# Side-chain substitutions at a nanobody interface with a LuxR family regulator

A surface that mixes exposed nonpolar side chains with polar and charged ones asks two things of a binder: it must cover the greasy groups, and it must supply partners for any polar groups that it cuts off from water. The site examined here, on a LuxR family transcriptional regulator from Bacillota, posed this problem. Its mostly helical surface presented aromatic rings and methionines alongside amides and aspartates.

The target sequence, which may represent a single domain: MDMNKRKELIEAYKQIKTYMGVVQIKNNTNGKIFIDSYPNLKNKWFTLQMQLDMGRFANAQLQKDWKEFGSDAFTYEVLEQKEADKVTDIRWEVKQIIKPWLEKLQPYGDKGYNKPPKE

The starting nanobody (VHH): EVQLVESGGGLVQPGRSLTLSCAASGSISSSDSLGWYRQAPGKQRELVAAIHGDLTAYADSVKGRFTISRDNAKNSIYLQMNSLRPEDTALYYCARRRNTPRSRRYWGQGTQVTVSS

Predicted structure:
Amino acid sequence: MDMNKRKELIEAYKQIKTYMGVVQIKNNTNGKIFIDSYPNLKNKWFTLQMQLDMGRFANAQLQKDWKEFGSDAFTYEVLEQKEADKVTDIRWEVKQIIKPWLEKLQPYGDKGYNKPPKE
Amino acid sequence: EVQLVESGGGLVQPGRSLTLSCAASGSISSSDSLGWYRQAPGKQRELVAAIHGDLTAYADSVKGRFTISRDNAKNSIYLQMNSLRPEDTALYYCARRRNTPRSRRYWGQGTQVTVSS
């Protein structure tokens, strides 16, 4: 195998890495944010937008505002990510990685779409 | 600035077919999110079909009748519309979102599809 072919295979392998992480959807009209975490961020904004465009998104308040303000009012940002292969327990890590972001950003009430934690 | 140009709209009888085309001003890739949306008079703009990499999405009202496709070499997407119904009458828009941070969706000017006897 020549060196150029090997480089091509290595770059292709790097392109198949997946990431877990924390995302933010922001309504730029009213400043409200939605924070969530996922075990696989690949294509996540596309799938979230399609759920919202179809009226099938689980968070009712965000779904309502998406319809009212239109999709162009919203932006999406990855707040934090980790390579999925380097995480031992992704289901647990998904639950942990979001906690500091929820604490910092407080996406509740007038500030956001997340449901407050129960007392 | 991204430009999207739709074409292929027109007046057709119920049960007939049309193919819509959308040409983009720059290269498109499998990492772009592209789609067709429509707006009937007095109604909100709604999703018809979208494509991102190998993923497609369709509104329930068009599943089995409409097919979205992409030709990266021609910087274009298409909407094959079969078995057209009067309720498909609308202004059809092409939309594109690049795979970049904080990108927004860009819209064409639209092409009219009218399904009437």

Residues were numbered sequentially along each chain, not by an antibody convention. All structures were computational predictions, and all outcomes were calculated from their interfaces rather than measured. Each candidate was made from, and compared with, the best design up to that point, called the reference.

## CDR2 and the helical face

The first candidate combined H to Y at position 52 with A to V at position 57, and the pair was predicted to improve binding. The binder's H52 had rested against target N43 and F46 and formed a hydrogen bond with N43. Tyrosine kept both neighbours without that bond. At position 57, alanine had reached only target M50, whereas valine also met F46 and M54.

Elsewhere, binder R97 gained a hydrogen bond to target S71, binder A50 lost contact with target M50, and binder R105 lost its hydrogen bond to target Q49. Fuller coverage of the nonpolar patch was a plausible source of the gain, although neither substitution was tested alone. Both were carried forward in the new reference.

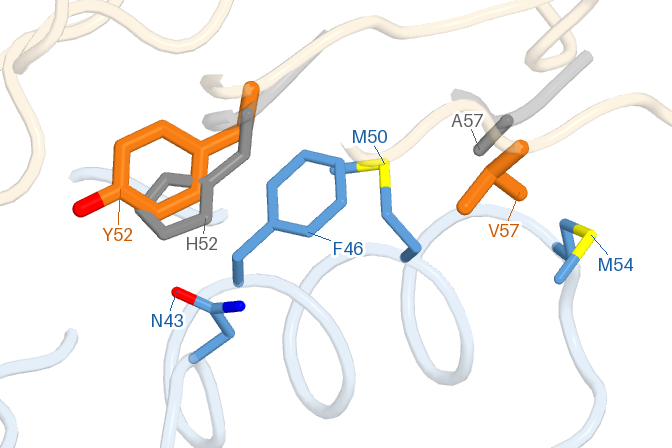
H to Y at position 52 and A to V at position 57, with old side chains in gray, new ones in orange, and target N43, F46, M50 and M54 in blue. Each close-up shows one of several predicted models, with close polar atoms joined by dashes; the text follows the consensus of the predictions, so the two can differ.

## CDR3 and CDR2 around target F46 and D72

Substituting R to K at position 104 was predicted to be neutral. Both side chains at this CDR3 position only grazed target D72, and the positive charge was conserved. A new hydrogen bond from binder S103 to the backbone of target S71 brought no evident advantage, and the reference was retained.

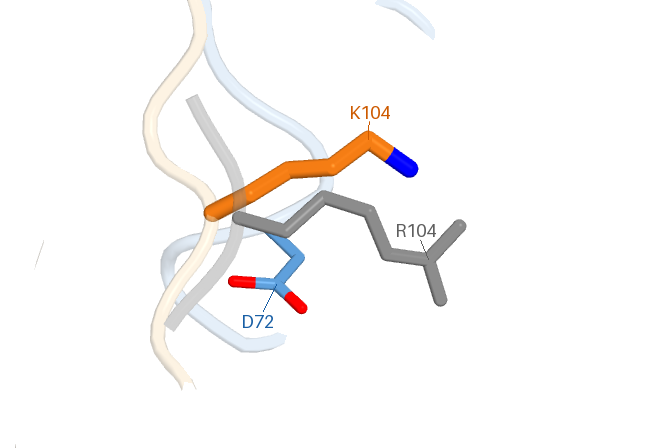
R to K at position 104, beside target D72.

Computed binding went down with I to H at position 51, in CDR2. Isoleucine and histidine each made only marginal contact with target F46, so the contacts did not explain the loss. This position usually faces the core of a nanobody, where a polar ring might disturb the support for the loop. Isoleucine was kept.

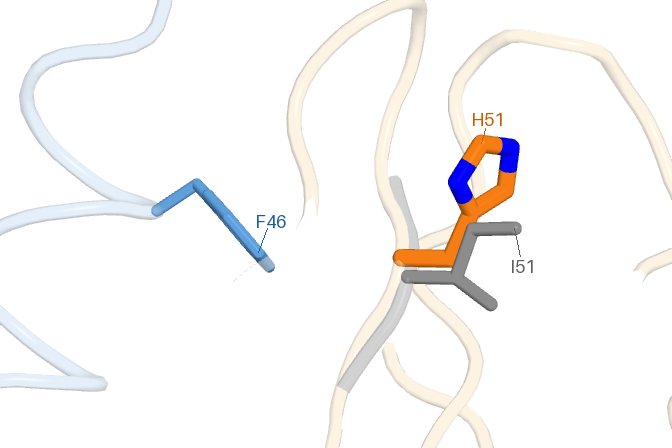
I to H at position 51, with target F46.

N to E at position 99, in CDR3, left predicted binding about the same. Asparagine had scarcely reached target W45, while glutamate lay against target F46 and formed a hydrogen bond with Q49. The cost of holding a carboxylate beside a nonpolar ring may have offset these added contacts. The substitution was not adopted.

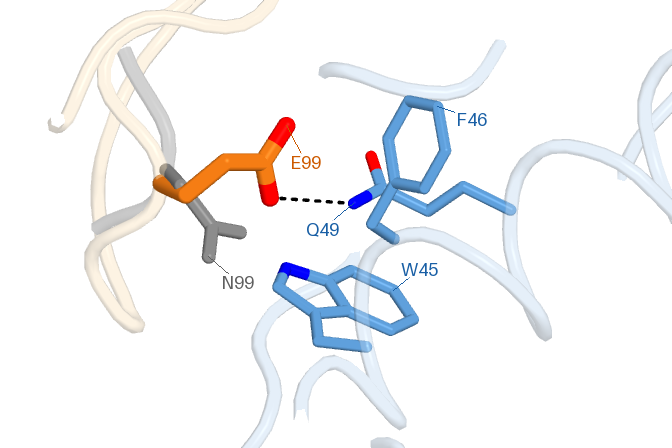
N to E at position 99, with target W45, F46 and Q49.

For R to F at position 105, the predicted effect was negative. Arginine had formed a salt bridge with target D53 and a hydrogen bond with S71. Phenylalanine could supply neither, and only the hydrogen bond from its backbone to target D72 survived. This polar part of the site appeared to need a polar partner, and arginine stayed.

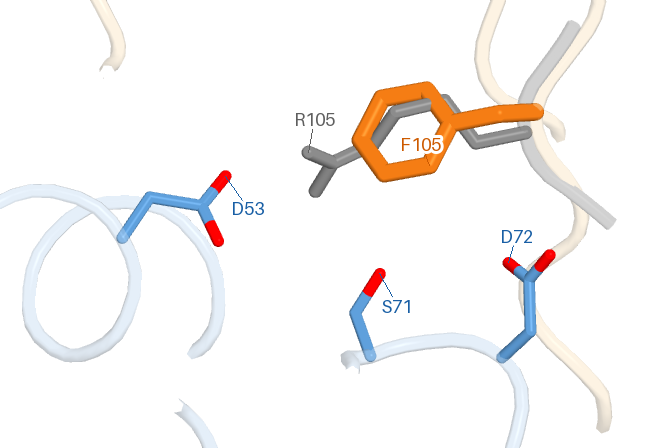
R to F at position 105, with target D53, S71 and D72.

The candidate carrying P to L at position 101 showed no appreciable change in computed binding. Proline had sat at the fringe of target F74, T75 and Y76, and leucine formed a backbone-to-backbone hydrogen bond with Y76. That bond made no direct use of the larger side chain, and the reference stood.

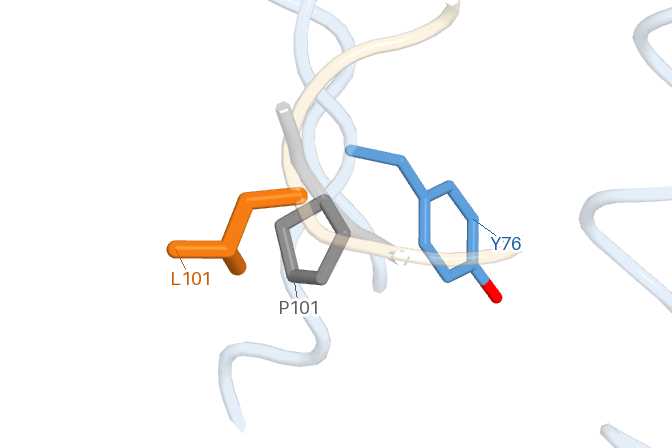
P to L at position 101, next to target Y76.

R to Y at position 104 was also predicted to be neutral. Tyrosine rested against target D72, which arginine had only brushed. Together with the lysine result, this suggested that the position depended little on charge or shape in this reference, which remained unchanged.

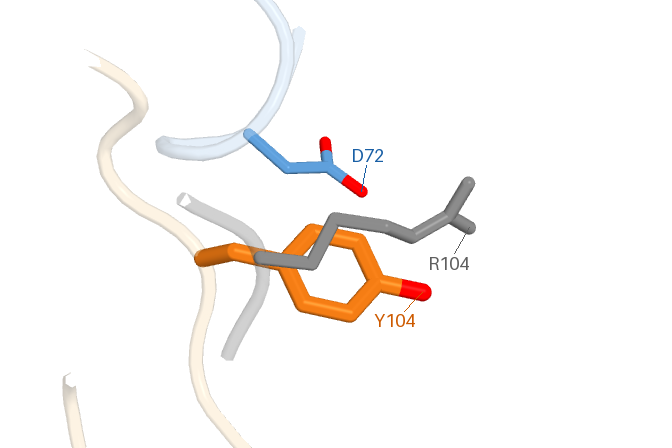
R to Y at position 104, beside target D72.

I to L at position 51 was predicted to weaken binding severely. Isoleucine had made only glancing contact with target F46, and with leucine the nanobody could not be placed reliably on the target, leaving no contacts to interpret. Since both a polar ring and a nonpolar isomer fared poorly, the β-branched shape of isoleucine may have been important for holding CDR2 in position. The candidate was discarded.

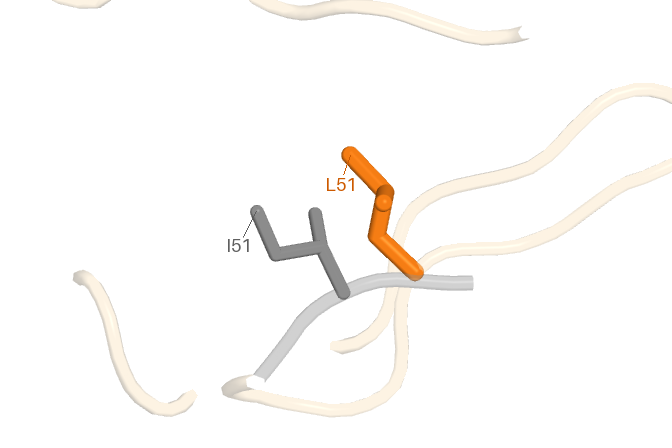
I to L at position 51, with no target residue near enough to be drawn.

L to S at position 55, also in CDR2, was predicted to be deleterious. Leucine had covered target N43 and F46, while serine remained against F46 and formed a hydrogen bond with N43. Binder D54 gained a salt bridge with target K42, and binder R97 lost its hydrogen bond to target S71. The new polar contacts apparently did not make up for that bond and the lost nonpolar bulk, so leucine was retained.

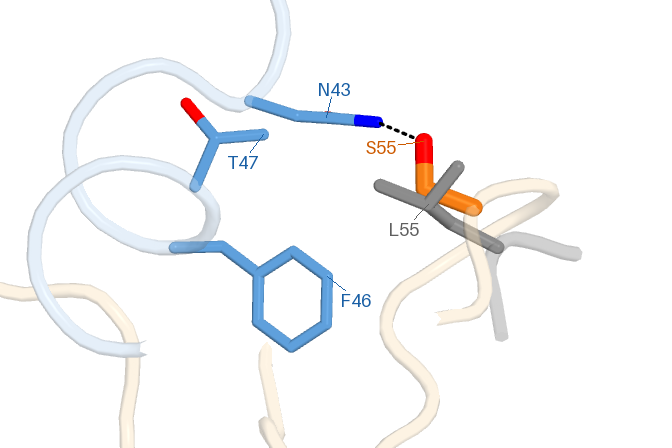
L to S at position 55, with target N43, F46 and T47.

Computed binding fell with S to N at position 103, in CDR3. Serine had lain just within reach of target D72, whereas asparagine settled against target W45. These contacts offered no clear reason for the decline, and the substitution was dropped.

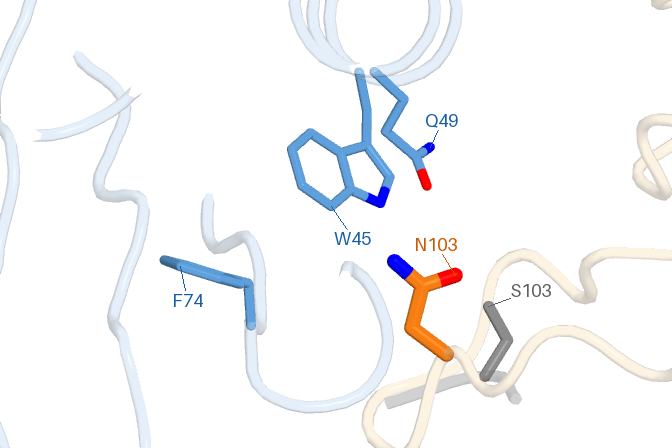
S to N at position 103, with target W45, Q49 and F74.

## Target Q49 and its neighbours

R to Q at position 97 was predicted to strengthen binding. The CDR3 arginine had lain against target Q49, formed hydrogen bonds with Q49 and S71, and made a salt bridge with D72. Glutamine kept only a hydrogen bond to Q49, so the contacts alone did not account for the gain.

One possible explanation was that a shorter, neutral amide satisfied target Q49 without the cost of removing water from a charged group, or of placing it near binder R105. This candidate became the reference, with Q97 joining Y52 and V57.

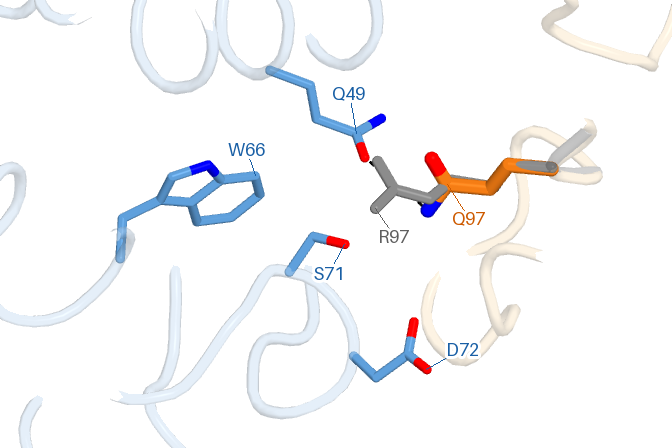
R to Q at position 97, with target Q49, W66, S71 and D72.

The next candidate paired Y to F at position 58 with R to Y at position 105, and the net predicted effect was neutral. Either ring at position 58 only skimmed target M54. At position 105, tyrosine replaced the salt bridge to target D53 with a hydrogen bond and lay against D53 and S71, while the backbone hydrogen bond to target D72 was lost. The backbones of binder T100 and P101 gained hydrogen bonds to target W45, and binder R102 gained one to the backbone of target D72.

Unlike phenylalanine, tyrosine still offered target D53 a donor, which may explain why it was tolerated. However, the second substitution, the new loop contacts and the different reference all limited that comparison. Neither substitution was carried forward.

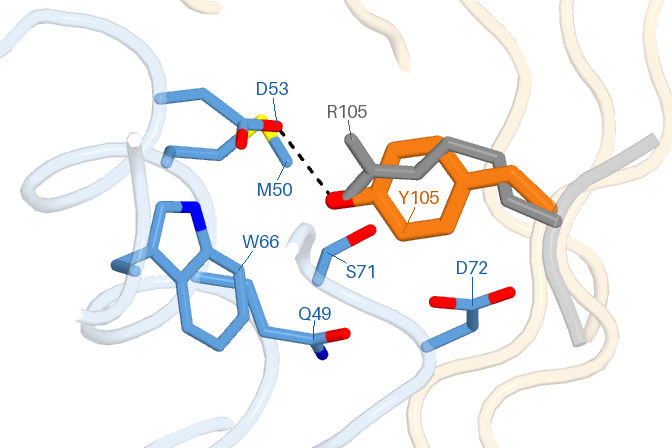
R to Y at position 105, with target residues including Q49, D53, S71 and D72.

With N to M at position 99, computed binding went up. Asparagine had been at the edge of contact with target W45, F46 and Q49. Methionine lay against F46, and binder R105 regained its hydrogen bond to target Q49. Glutamate had also reached F46, in an earlier reference and without benefit, which suggested that the ring was better served by a flexible, uncharged, nonpolar neighbour. M99 was incorporated into the reference.

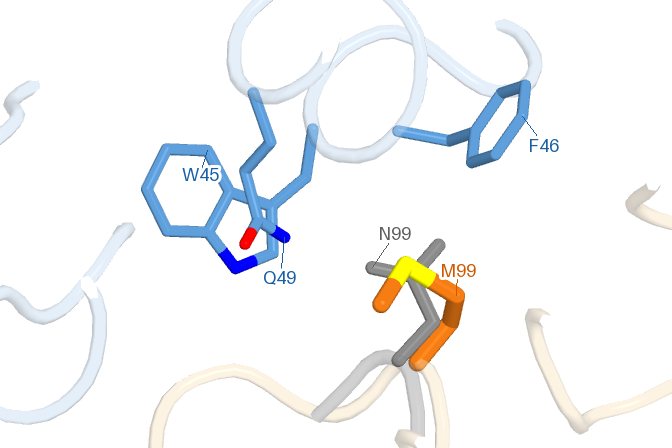
N to M at position 99, with target W45, F46 and Q49.

## The rim and centre of the site

D to E at position 54 made essentially no difference to predicted binding. Neither acid held a persistent contact with the target, so lengthening this CDR2 side chain while keeping its charge probably changed little at the interface. Aspartate remained.

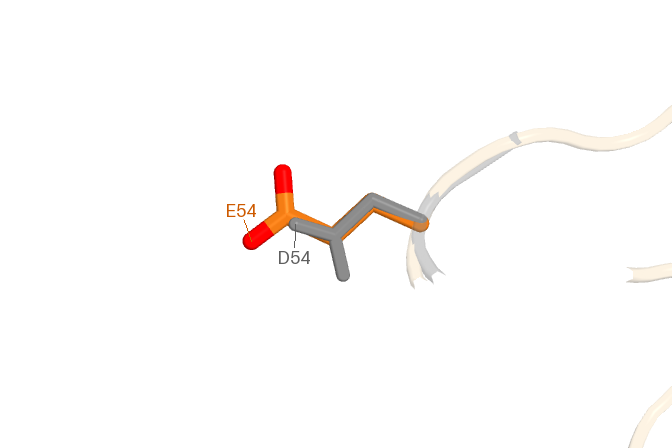
D to E at position 54, with no target residue close enough to be shown.

Q to H at position 97 was predicted to impair binding. Histidine touched target Q49 but did not reproduce the hydrogen bond made by glutamine. Binder R104 also lost the close contact and salt bridge that it had by then formed with target D72. The rigid ring may have been less able than a flexible amide to align with Q49, and glutamine was kept.

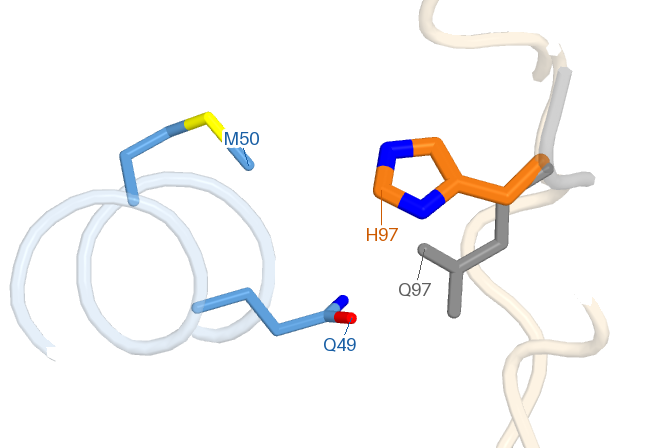
Q to H at position 97, with target Q49 and M50.

Combining L to Y at position 55 with V to Y at position 57 had a negative predicted effect. Binder Y55 kept the contacts with target N43 and F46 and added T47, while binder Y57 met target F46, M50 and M54, as valine had. Binder K63 also no longer lay near the like-charged target R56.

Nothing in these contacts explained the loss. Two more large rings near binder Y52 might have crowded the patch, but the effect could not be assigned to either substitution. The reference was unchanged.

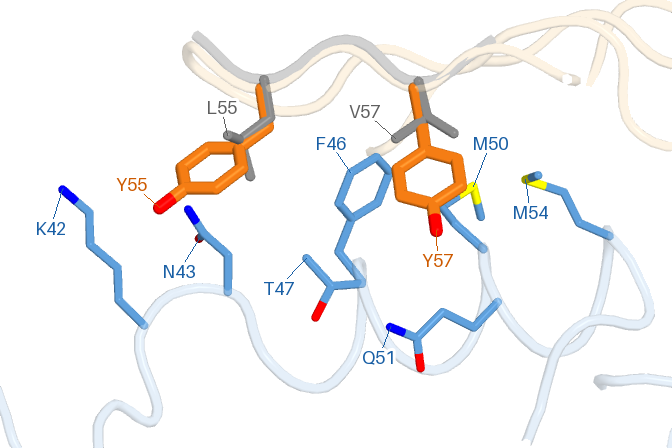
L to Y at position 55 and V to Y at position 57, with target residues including N43, F46, T47, M50 and M54.

Computed binding held steady with P to A at position 101. In this reference, proline already formed the backbone-to-backbone hydrogen bond with target Y76, and alanine preserved it. As with leucine, the result suggested that the side chain mattered little here. Proline was retained.

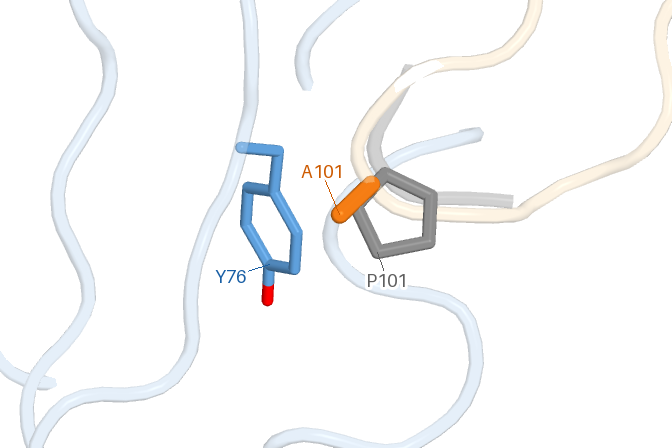
P to A at position 101, next to target Y76.

## The complete interface

The best design overall carried H to Y at position 52, A to V at position 57, R to Q at position 97 and N to M at position 99. It was predicted to bind far better than the starting nanobody, and its interface was modelled with confidence.

Its sequence: EVQLVESGGGLVQPGRSLTLSCAASGSISSSDSLGWYRQAPGKQRELVAAIYGDLTVYADSVKGRFTISRDNAKNSIYLQMNSLRPEDTALYYCARQRMTPRSRRYWGQGTQVTVSS

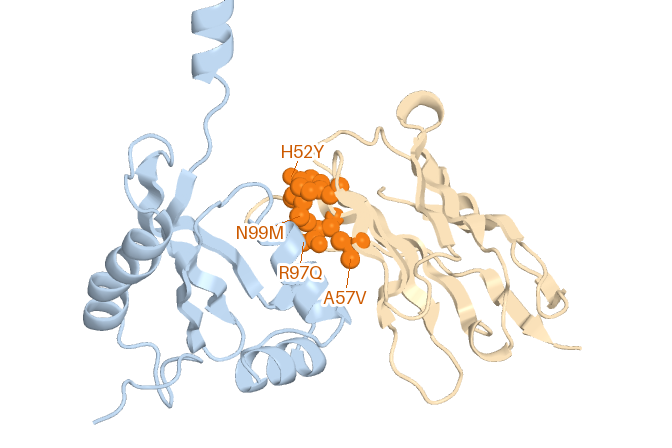
The whole final complex, with the target in pale blue, the binder in pale orange and the side chains that differ from the start as orange spheres.

On the target's nonpolar patch, the predictions favored broad hydrophobic coverage. Binder Y52, L55, V57 and M99 gathered around target F46, assisted by binder S33 and A50, while V57 and framework L47 covered target M50 and M54.

On the polar side, they favored a flexible neutral amide at binder position 97 for target Q49, and a hydrogen-bond donor at position 105 for target D53. Arginine there also reached target Q49 and S71. The framework added a hydrogen bond from Y37 to target D53 and a salt bridge from D60 to target R56, although neither position was varied. Binder positions 54, 101 and 104 tolerated the substitutions tried, with position 101 engaging target Y76 through its backbone.

In the binder, the predictions argued against replacing I51, even with leucine, and against serine at 55, paired tyrosines at 55 and 57, arginine or histidine at 97, asparagine at 103 and phenylalanine at 105. Extra contacts alone were a poor guide: the favored design kept I51, placed nonpolar side chains around target F46, and gave target Q49 and D53 suitable polar partners.